# Side-chain swaps in a minibinder against a Rathayibacter neutral metalloproteinase

Target, neutral metalloproteinase from Rathayibacter: MRRTVVPPYLLVRIARLDDPAFSRAARAARRSLEQDEPFRRVRPGEPAPGPTAPRPSATATPSPRDRVEALQRTISDAQTTETLPGTPVRREGEPATGDVAVDEAYDGLGAMFAFLQQAYGRDSIDDEWLPLDATVHYGDDYDNAFWDGSRMVFGDGDGQVFRRFTVSPSVIGHELAHGVTEYTANLVYRGQSGALNESISDVFGALLEQFGAGQTADRASWLIGEGLFTDEVEGTALRSMIAPGTAYDDDVLGKDPQPGSMDDYVDTDDDNGGVHINSGIPNRAFAVAATTLGGNAWERAGQVWYDVLTGGVLTATADFTAFAGLTVAAAAARFGADSEVERAVRTGWSTVGVELPTGA

Starting binder: MDFLDIDLDEIMQGLSPEMEALFREKAEKGAAIQKKRLERELRQRGLADDPAARAELFEEYKPAFKHYLRILAAVWRSQ

Structure prediction before any mutation:
Amino acid sequence: MRRTVVPPYLLVRIARLDDPAFSRAARAARRSLEQDEPFRRVRPGEPAPGPTAPRPSATATPSPRDRVEALQRTISDAQTTETLPGTPVRREGEPATGDVAVDEAYDGLGAMFAFLQQAYGRDSIDDEWLPLDATVHYGDDYDNAFWDGSRMVFGDGDGQVFRRFTVSPSVIGHELAHGVTEYTANLVYRGQSGALNESISDVFGALLEQFGAGQTADRASWLIGEGLFTDEVEGTALRSMIAPGTAYDDDVLGKDPQPGSMDDYVDTDDDNGGVHINSGIPNRAFAVAATTLGGNAWERAGQVWYDVLTGGVLTATADFTAFAGLTVAAAAARFGADSEVERAVRTGWSTVGVELPTGA
Amino acid sequence: MDFLDIDLDEIMQGLSPEMEALFREKAEKGAAIQKKRLERELRQRGLADDPAARAELFEEYKPAFKHYLRILAAVWRSQ
């Protein structure tokens, strides 16, 4: 299954536009929904439906000659086709190509590698020096980006609603964090575990952006996909972590449907049981914890979330209560019982109405 | 150094026999992860060949792992 950053409900909204001024975007959104549809049903670890078979297994260890203990990037150009990986156009160490999508993807992969290693001591996505590959110019006006199990894939956007997806560090971080999740807890992509899967990607996407900009929690926008929309629409981002439901309210985009608390939890079969909708709840829990603490969000709140994701005890079917309990436990373990960090994490979850397990 | 030198039976009280088997599998996987984290930290400090530093980190990491397992068991009891 593709873990796409643009939710299906937004593409459906755009696909239904009758305004001739947005006819290109409406057609692009319809095509993008159709291109994504075969992959929405594929479970993690099952055969991908694509015609080319990338390296499929996260558990396979390549030969030593396939891995070096260093960042190794390859950017490929799909030339508007849906064929992966496309033609390699920039390899590790090569100079900028002048194609902004290629060079932005190259820099974004490098930024994520540096972030994981410097903040958390993690050696690439799999913690075993996985080479980082990306494909740009995928599809014709393709209104999404995704991790396919082996690489990051970027659409150019339709040019009316969406710009090219390589512009956004939070999009890049969101998708590469799906890779980290697949190699670790591998949260099932449905219902609450799926909303946690999405939220973890938004958390580390926002933290990548903050790390790259040197921003403290109180200076950060907490927006996912900031800068992704053209000037033709009034939306600011795909999602707001600090204020879910406020990223857009616009005649073209509609209204951001994300809840900010369990009181507004959405029970739906759409969007894999609402994974891009209810992710607003754990997103806000994190953003509240991080902004309560201040400083560099990746150092304390982010460390707690990283410990839970990668610690080996989070189950693939975890719900919000389970995850919340583990974040409190991780905060206590690393920063002390009744510490400022544990209290901030508890405040985050109470703010959004997620109850902790009995005895937590 | 054994991250599972703890009373797992006490932690798992109230779980079904089927859930206990799954919990032990998860605990073994988590213990392997803790060992990898400990070894990485020692290497980053330049202390990979220092038994005292290893023992000190183990005494820091083990109680944290036990606490994670207690919370995991509490969650599974509520399901």
């Amino acid at each position: 299954m593709r873990r796409t950053v643009v939710p299906p409900y937004l593409l459906v909204r755009i696909a239904r536009l009758d305004d001739p001024a947005f006819s290109r975007a409406a057609r692009a959104a319809r095509r993008s929904l159709e291109q994504d549809e075969p992959f929405r049903r594929v479970r993690p670890g099952e055969p991908a439906p694509g015609p080319t078979a990338p390296r499929p297994s996260a558990t396979a260890t390549p030969s030593p000659r396939d891995r070096v203990e260093a960042l190794q990037r390859t950017i490929s150009d799909a030339q508007t086709t849906e064929t992966l990986p496309g033609t390699p156009v920039r390899r590790e160490g090569e100079p900028a190509t002048g194609d902004v999508a290629v060079d932005e993807a190259y820099d974004g992969l490098g930024a994520m590698f540096a972030f994981l290693q410097q903040a958390y001591g993690r050696d690439s996505i799999d913690d075993e020096w996985l080479p980082l590959d990306a494909t740009v110019h995928y599809g014709d006006d393709y209104d999404n980006a995704f991790w396919d199990g082996s690489r990051m894939v970027f659409g150019d956007g339709d040019g009316q609603v969406f710009r090219r997806f390589t512009v956004s560090p939070s999009v890049i971080g969101h998708e590469l964090a799906h890779g980290v999740t697949e190699y670790t807890a591998n949260l099932v992509y449905r219902g609450q575990s799926g909303a946690l899967n999405e939220s973890i990607s938004d958390v580390f996407g926002a933290l990548l952006e903050q790390f790259g900009a040197g921003q403290t929690a109180d200076r950060a926008s907490w927006l996912i996909g900031e800068g992704l929309f053209t000037d033709e629409v009034e939306g600011t981002a795909l999602r707001s972590m600090i204020a879910p439901g406020t990223a857009y309210d616009d005649d073209v985009l509609g209204k951001d449907p994300q809840p900010g608390s369990m009181d507004d939890y959405v029970d739906t079969d759409d969007d894999n049981g609402g994974v891009h909708i209810n992710s607003g709840i754990p997103n806000r829990a994190f953003a509240v914890a991080a902004t309560t603490l201040g400083g560099n969000a990746w150092e304390r709140a982010g460390q707690v979330w990283y410990d839970v994701l990668t610690g080996g005890v989070l189950t693939a079917t975890a719900d919000f209560t389970a995850f919340a309990g583990l974040t409190v436990a991780a905060a206590a373990a690393r920063f002390g019982a009744d510490s400022e960090v544990e209290r901030a994490v508890r405040t985050g979850w109470s703010t959004v109405g997620v109850e902790l397990p009995t005895g937590a | 150094m054994d991250f599972l030198d703890i009373d797992l039976d006490e932690i798992m009280q109230g779980l079904s026999p089927e859930m206990e088997a799954l919990f032990r599998e998860k605990a073994e996987k988590g213990a392997a992860i803790q060992k990898k984290r400990l070894e990485r930290e020692l290497r980053q400090r330049g202390l990979a060949d220092d038994p005292a530093a290893r023992a000190e980190l183990f005494e820091e990491y083990k109680p944290a792992f036990k606490h994670y397992l207690r919370i995991l068991a509490a969650v599974w009891r509520s399901q």

All structures here were predicted, and every verdict on binding was computed from them rather than measured.

## The faces of binder helices 2 and 3

The first mutant combined I to V at position 33 with Y to N at position 68. In the parent, initially the starting binder, I33 lay against target G311, and Y68 covered target V313, A329 and A330. Together, the swaps compromised the predicted affinity. The mutant could not be placed reliably on the target. A polar amide may have suited that nonpolar patch poorly, but neither swap was tested alone.

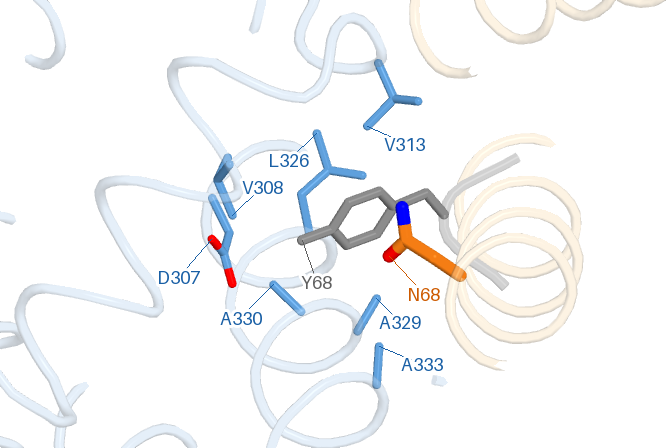
Y to N at position 68 near target V313, A329 and A330, with the old side chain gray, the new one orange and target residues blue. Dashes in these pictures mark polar contacts in a single prediction; the text follows the consensus of the predictions, so the two can differ.

The second mutant carried K to L at position 36 and V to P at position 75. K36 had formed a salt bridge with target D127, while V75 rested on target A322 and P357. The modelled interaction was greatly weakened, and no dependable complex emerged. Proline lacks the backbone NH that a helix needs, making it a plausible cause, although leucine's share was unknown.

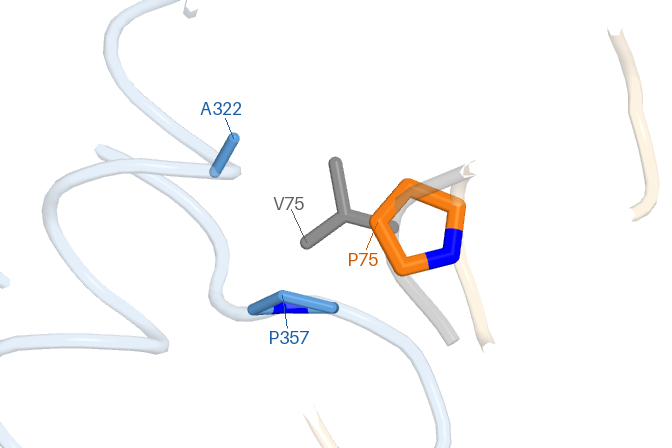
V to P at position 75, beside target A322 and P357.

Next came G to A at position 30, where the glycine only grazed target G311, G312 and V313. The prediction: a far worse binder. Its position on the target became uncertain. Since only a methyl group had been added, helix 2 probably approached this loop too closely to admit a side chain.

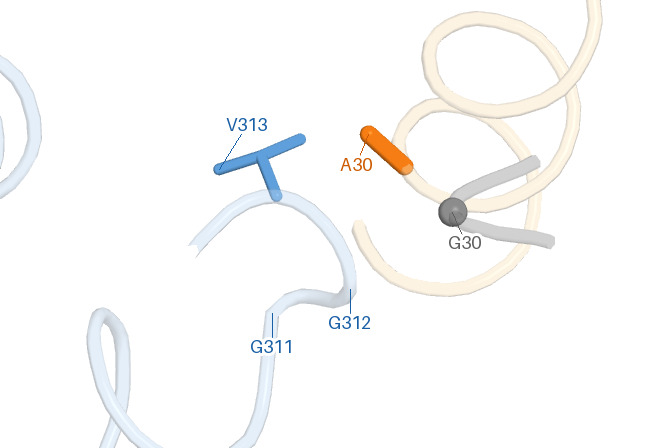
G to A at position 30, facing target G311, G312 and V313.

The fourth mutant paired R to K at position 40 with Y to N at position 68. R40 had lain against target G121, hydrogen-bonded to its backbone and formed salt bridges with target D123 and D127. Y68 had covered the patch around target V313. For predicted binding, the pair was harmful, and no clear binding arrangement was found. Lysine kept the positive charge, and N68 was shared with the first mutant, so suspicion fell on the asparagine without proving it responsible.

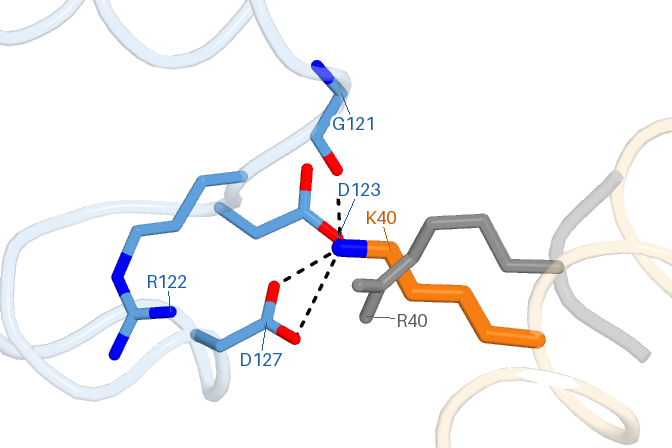
R to K at position 40, near target G121, D123 and D127.

The swap of A to Q at position 64 replaced a methyl group that sat against target A333. This mutant was expected to bind less avidly than the parent. The model gave it no settled placement, perhaps because a long, polar side chain fitted badly where two alanines had met. The starting binder remained the parent.

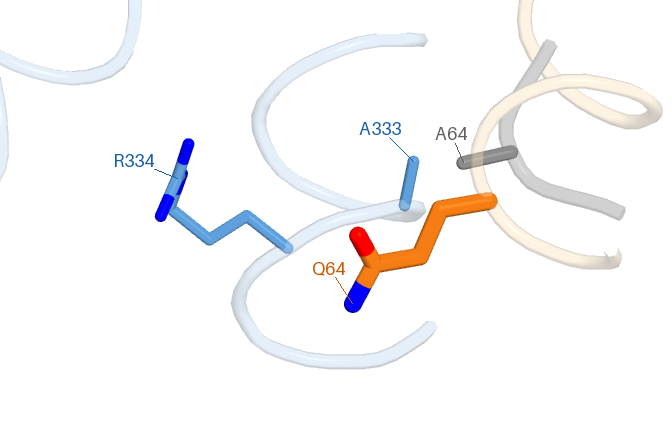
A to Q at position 64, beside target A333 and R334.

## The target's loops and the binder's C-terminal end

The sixth mutant joined K to R at position 26 with A to S at position 74. K26 had hydrogen-bonded to the backbone of target L314 and leaned on target T315, whereas A74 scarcely reached target T358. Introduced together, the swaps gave a greatly improved predicted affinity, and this mutant became the parent.

R26 lay across target V313 and T315, and S74 hydrogen-bonded to the backbone of target T358. Elsewhere, binder R37 gained packing against target D307, and binder Y68 against target L326. The serine hydroxyl and the broader arginine both offered plausible gains, but their contributions could not be separated.

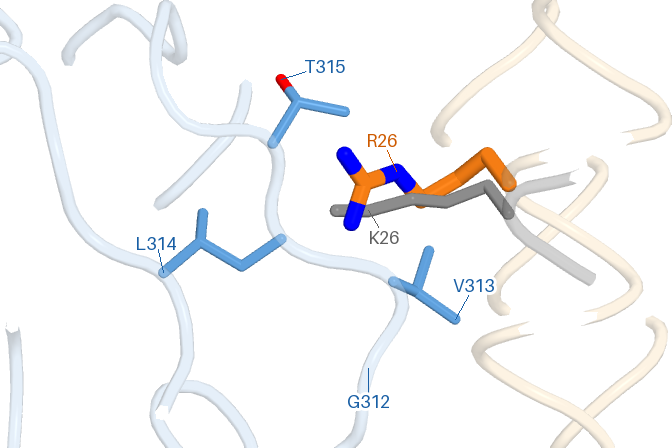
K to R at position 26, alongside target G312, V313, L314 and T315.

The following swap, S to G at position 74, removed the side chain of the residue bonded to target T358. In this mutant, the computed interaction was severely weakened, leaving no trustworthy model of the complex. Losing the hydroxyl probably mattered. However, the starting binder had been placed on the target with alanine here, so glycine's tendency to loosen helices may have added to the damage.

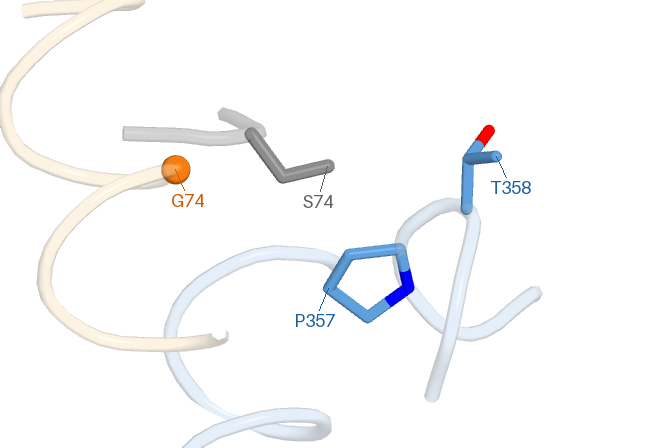
S to G at position 74, next to target P357 and T358.

The eighth mutant had R to V at position 37 and R to F at position 40. R37 had packed against target D307 and hydrogen-bonded to its backbone and to target T310. R40 had engaged the backbone of target G121 and the charge of target D127. The modelled result: a much worse binder, with no reliable placement. Neither hydrophobic side chain could donate hydrogen bonds or pair with an aspartate, which probably explained the loss, though not its division between the swaps.

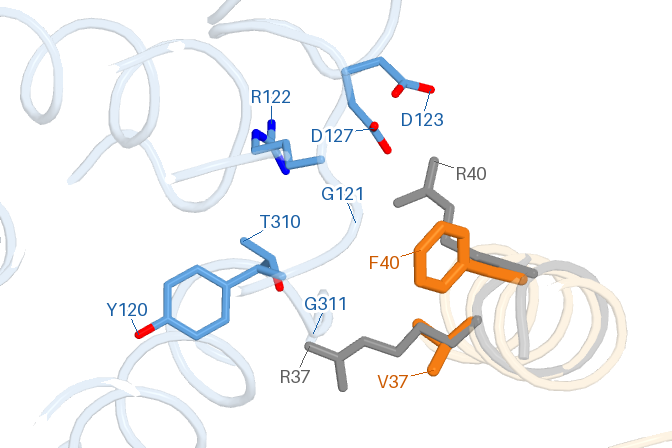
R to V at position 37 and R to F at position 40, laid onto the parent's pose near target G121, D123, D127 and T310.

Another mutant combined V to E at position 75 with Q to R at position 79. V75 had nestled against target A322 and P357, and the terminal Q79 had merely brushed target D319. For binding, these swaps were predicted to be very harmful. No convincing complex was obtained. Placing a carboxylate against nonpolar residues was the likelier cost, although an effect of R79 could not be excluded.

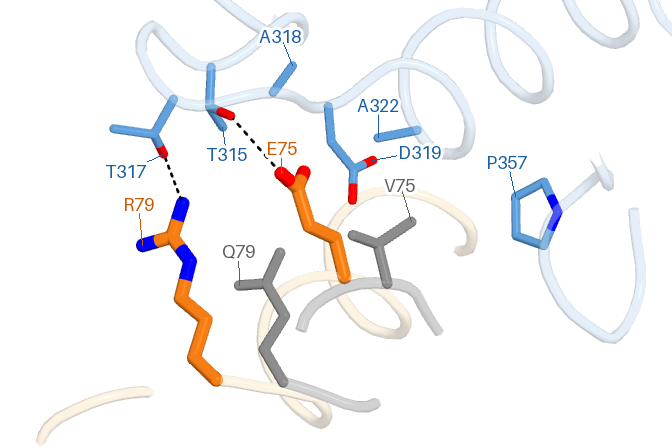
V to E at position 75 and Q to R at position 79, near target D319, A322 and P357.

The swap of R to M at position 26 altered the side chain lying over target V313 and T315. This mutant was computed to bind far less avidly than the parent, and its docking was uncertain. Packing alone did not explain this, since methionine is also long and flexible. Lysine and arginine shared a charged, hydrogen-bonding tip, which may have been what the loop required. The sixth mutant stayed the parent.

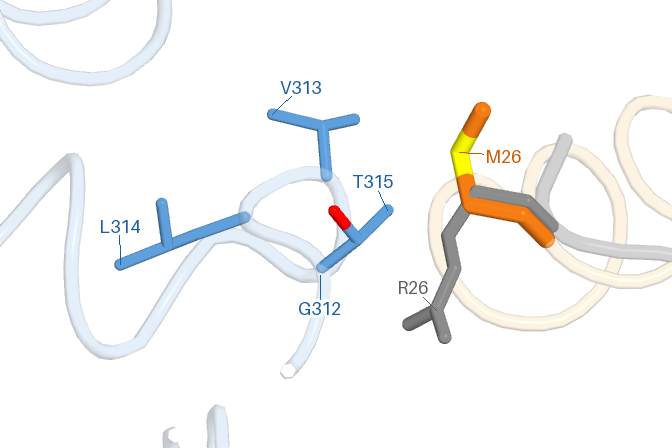
R to M at position 26, by target V313, L314 and T315.

## Helix 3 and the nonpolar patch

The eleventh mutant carried F to P at position 65, where the phenyl ring had pressed on target V313. Introduced into the binder, proline gave a badly compromised predicted affinity. P65 made no lasting target contact. Binder R26 lost target T315, and binder Q34 lost its bond to target G311. New contacts, from binder K29 to target G312 and binder R40 to target G121 and D123, did not compensate. Proline probably distorted helix 3 as well as removing the ring.

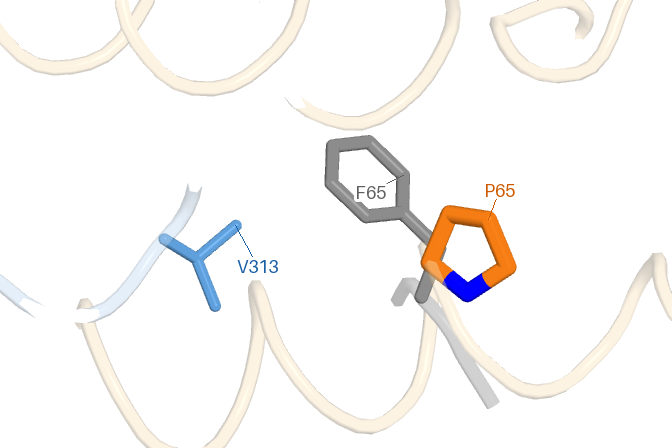
F to P at position 65, opposite target V313.

Next, E to K at position 60 reversed the charge of a residue that only skimmed target A333. The modelled interaction was strengthened, and this mutant became the parent. K60 made just glancing contact with target A333 and R334, while binder R40 had a salt bridge to target D123 that the previous parent lacked. The local contacts did not explain the gain, particularly with a lysine now near an arginine, so the effect may have been indirect.

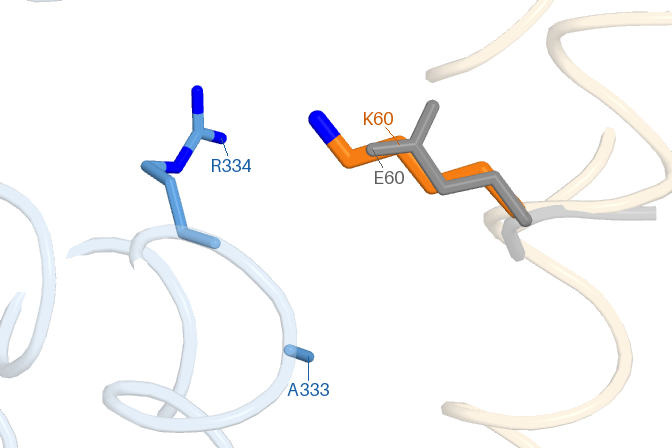
E to K at position 60, near target A333 and R334.

The swap of I to F at position 71 enlarged a side chain seated among target G325, L326 and A360. The computed outcome: a far worse binder. The mutant found no dependable position on the target. Phenylalanine was still hydrophobic, so its rigid ring was probably the wrong size or shape for this site.

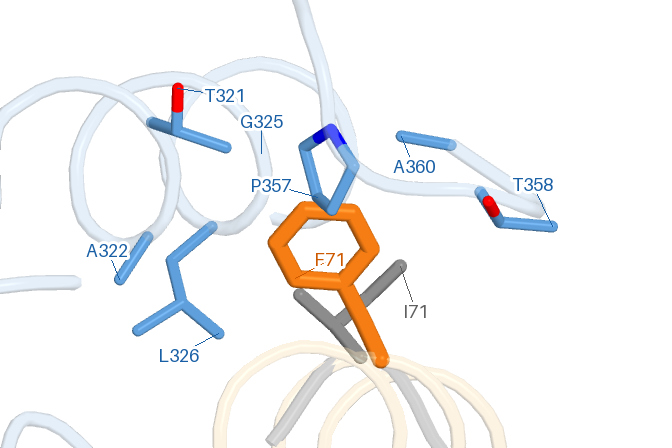
I to F at position 71, laid onto the parent's pose among target G325, L326 and A360.

The fourteenth mutant had Y to A at position 68, removing a ring that spanned target V313, L326, A329 and A330. For predicted binding, the swap was beneficial, and it was carried forward. A68 touched only target V313, and binder R37 no longer packed against target D307. Lost contacts could not explain the gain, but a smaller residue may have let the helix settle more comfortably. The result also suggested that the earlier N68 mutants had suffered from polarity or asparagine's poor helix propensity, rather than from losing the ring.

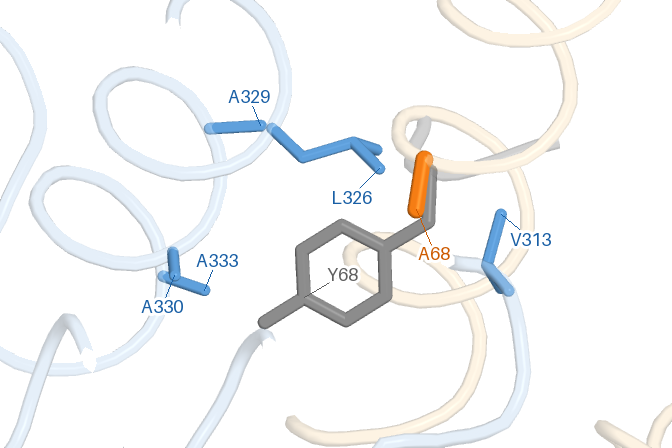
Y to A at position 68, over target V313, L326, A329 and A330.

## Helix 2 along the glycine and aspartate loops

The swap of G to T at position 30 added a branched side chain where the glycine had lightly touched target G311 and G312. This mutant was expected to bind much less avidly than the parent. T30 hydrogen-bonded to the backbone of target G312 and packed on target G312 and V313, and binder R37 regained contacts with target D307 and T310. However, binder R26 lost its hold on target V313 and T315. As with alanine, extra bulk probably kept the helix from seating properly, despite the new contacts.

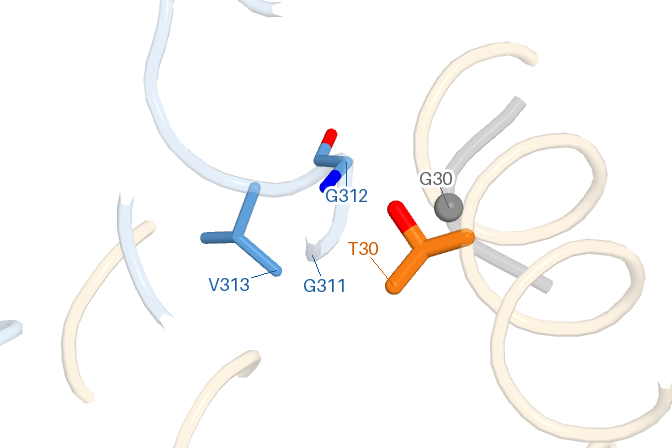
G to T at position 30, facing target G311, G312 and V313.

The next mutant combined K to A at position 36 with R to K at position 40. By now K36 had no persistent target contact, while R40 bonded to the backbone of target G121 and paired with target D123 and D127. Together, the swaps improved the predicted affinity, giving a new parent.

A36 stayed clear of the target. K40 kept both salt bridges, packed against target D127 and hydrogen-bonded to its backbone. Binder Q44 took over the bond to target G121, while binder I33 lost target G311. Lysine apparently suited the acidic loop, further implicating N68 in the fourth mutant, but helix-favoring A36 may also have contributed.

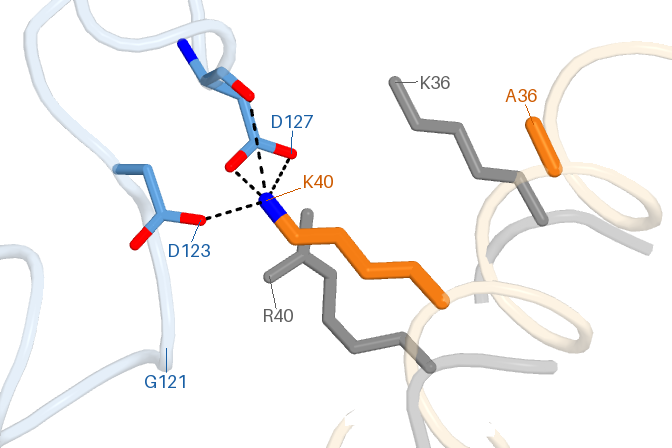
R to K at position 40 and K to A at position 36, near target G121, D123 and D127.

The swap of Q to H at position 34 changed a residue hydrogen-bonded to the backbone of target G311. In this mutant, the predicted interaction was weakened, and the parent was retained. H34 kept the bond and added packing on target G311, but binder L72 lost contact with target T315. The stiffer ring may have shifted the binder slightly.

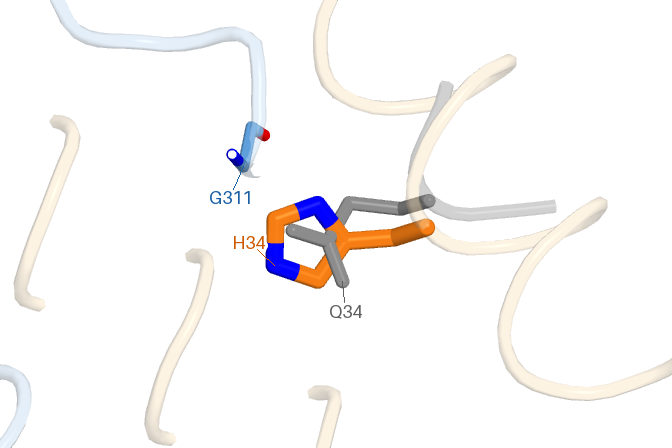
Q to H at position 34, beside target G311.

## The interface as a whole

The best design was the sixteenth mutant, carrying R26, A36, K40, K60, A68 and S74. Its interface was modelled with confidence, and it was predicted to bind far better than the starting binder.

Final binder: MDFLDIDLDEIMQGLSPEMEALFRERAEKGAAIQKARLEKELRQRGLADDPAARAELFEKYKPAFKHALRILASVWRSQ

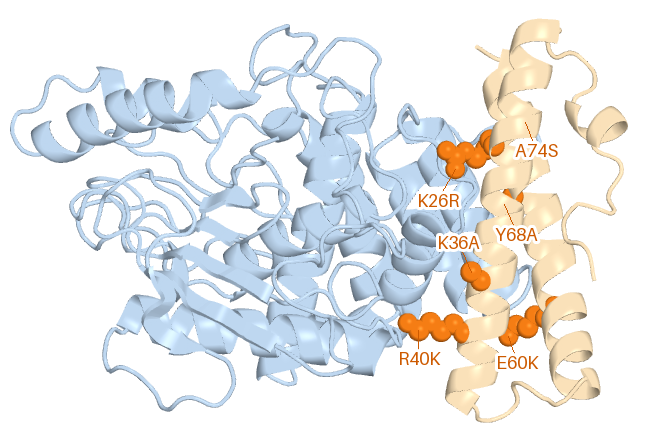
The final complex, with the target pale blue, the binder pale orange and side chains that differ from the start as orange spheres.

On binder helix 2, the predictions favored arginine at 26 over target V313 and T315, glycine at 30 against the G311 loop of the target, and glutamine at 34 bonded to that loop's backbone. Positive side chains suited the target's aspartates, with binder R37 meeting D307 and binder K40 meeting D123 and D127.

On helix 3, they favored closely fitted nonpolar residues: F65, A68, L69 and L72 around target V313, I71 against target L326, and V75 against target A322 and P357. Serine at 74 supplied a hydrogen bond to target T358, and lysine was preferred to glutamate at 60 for unclear reasons.

The predictions argued against added bulk at binder positions 30, 64 and 71, methionine at 26, histidine at 34, glycine at 74 and proline in helix 3. On the weaker evidence of paired swaps, they also disfavored N68, E75 and hydrophobic residues at 37 and 40. Fit appeared to count for more than the number of contacts.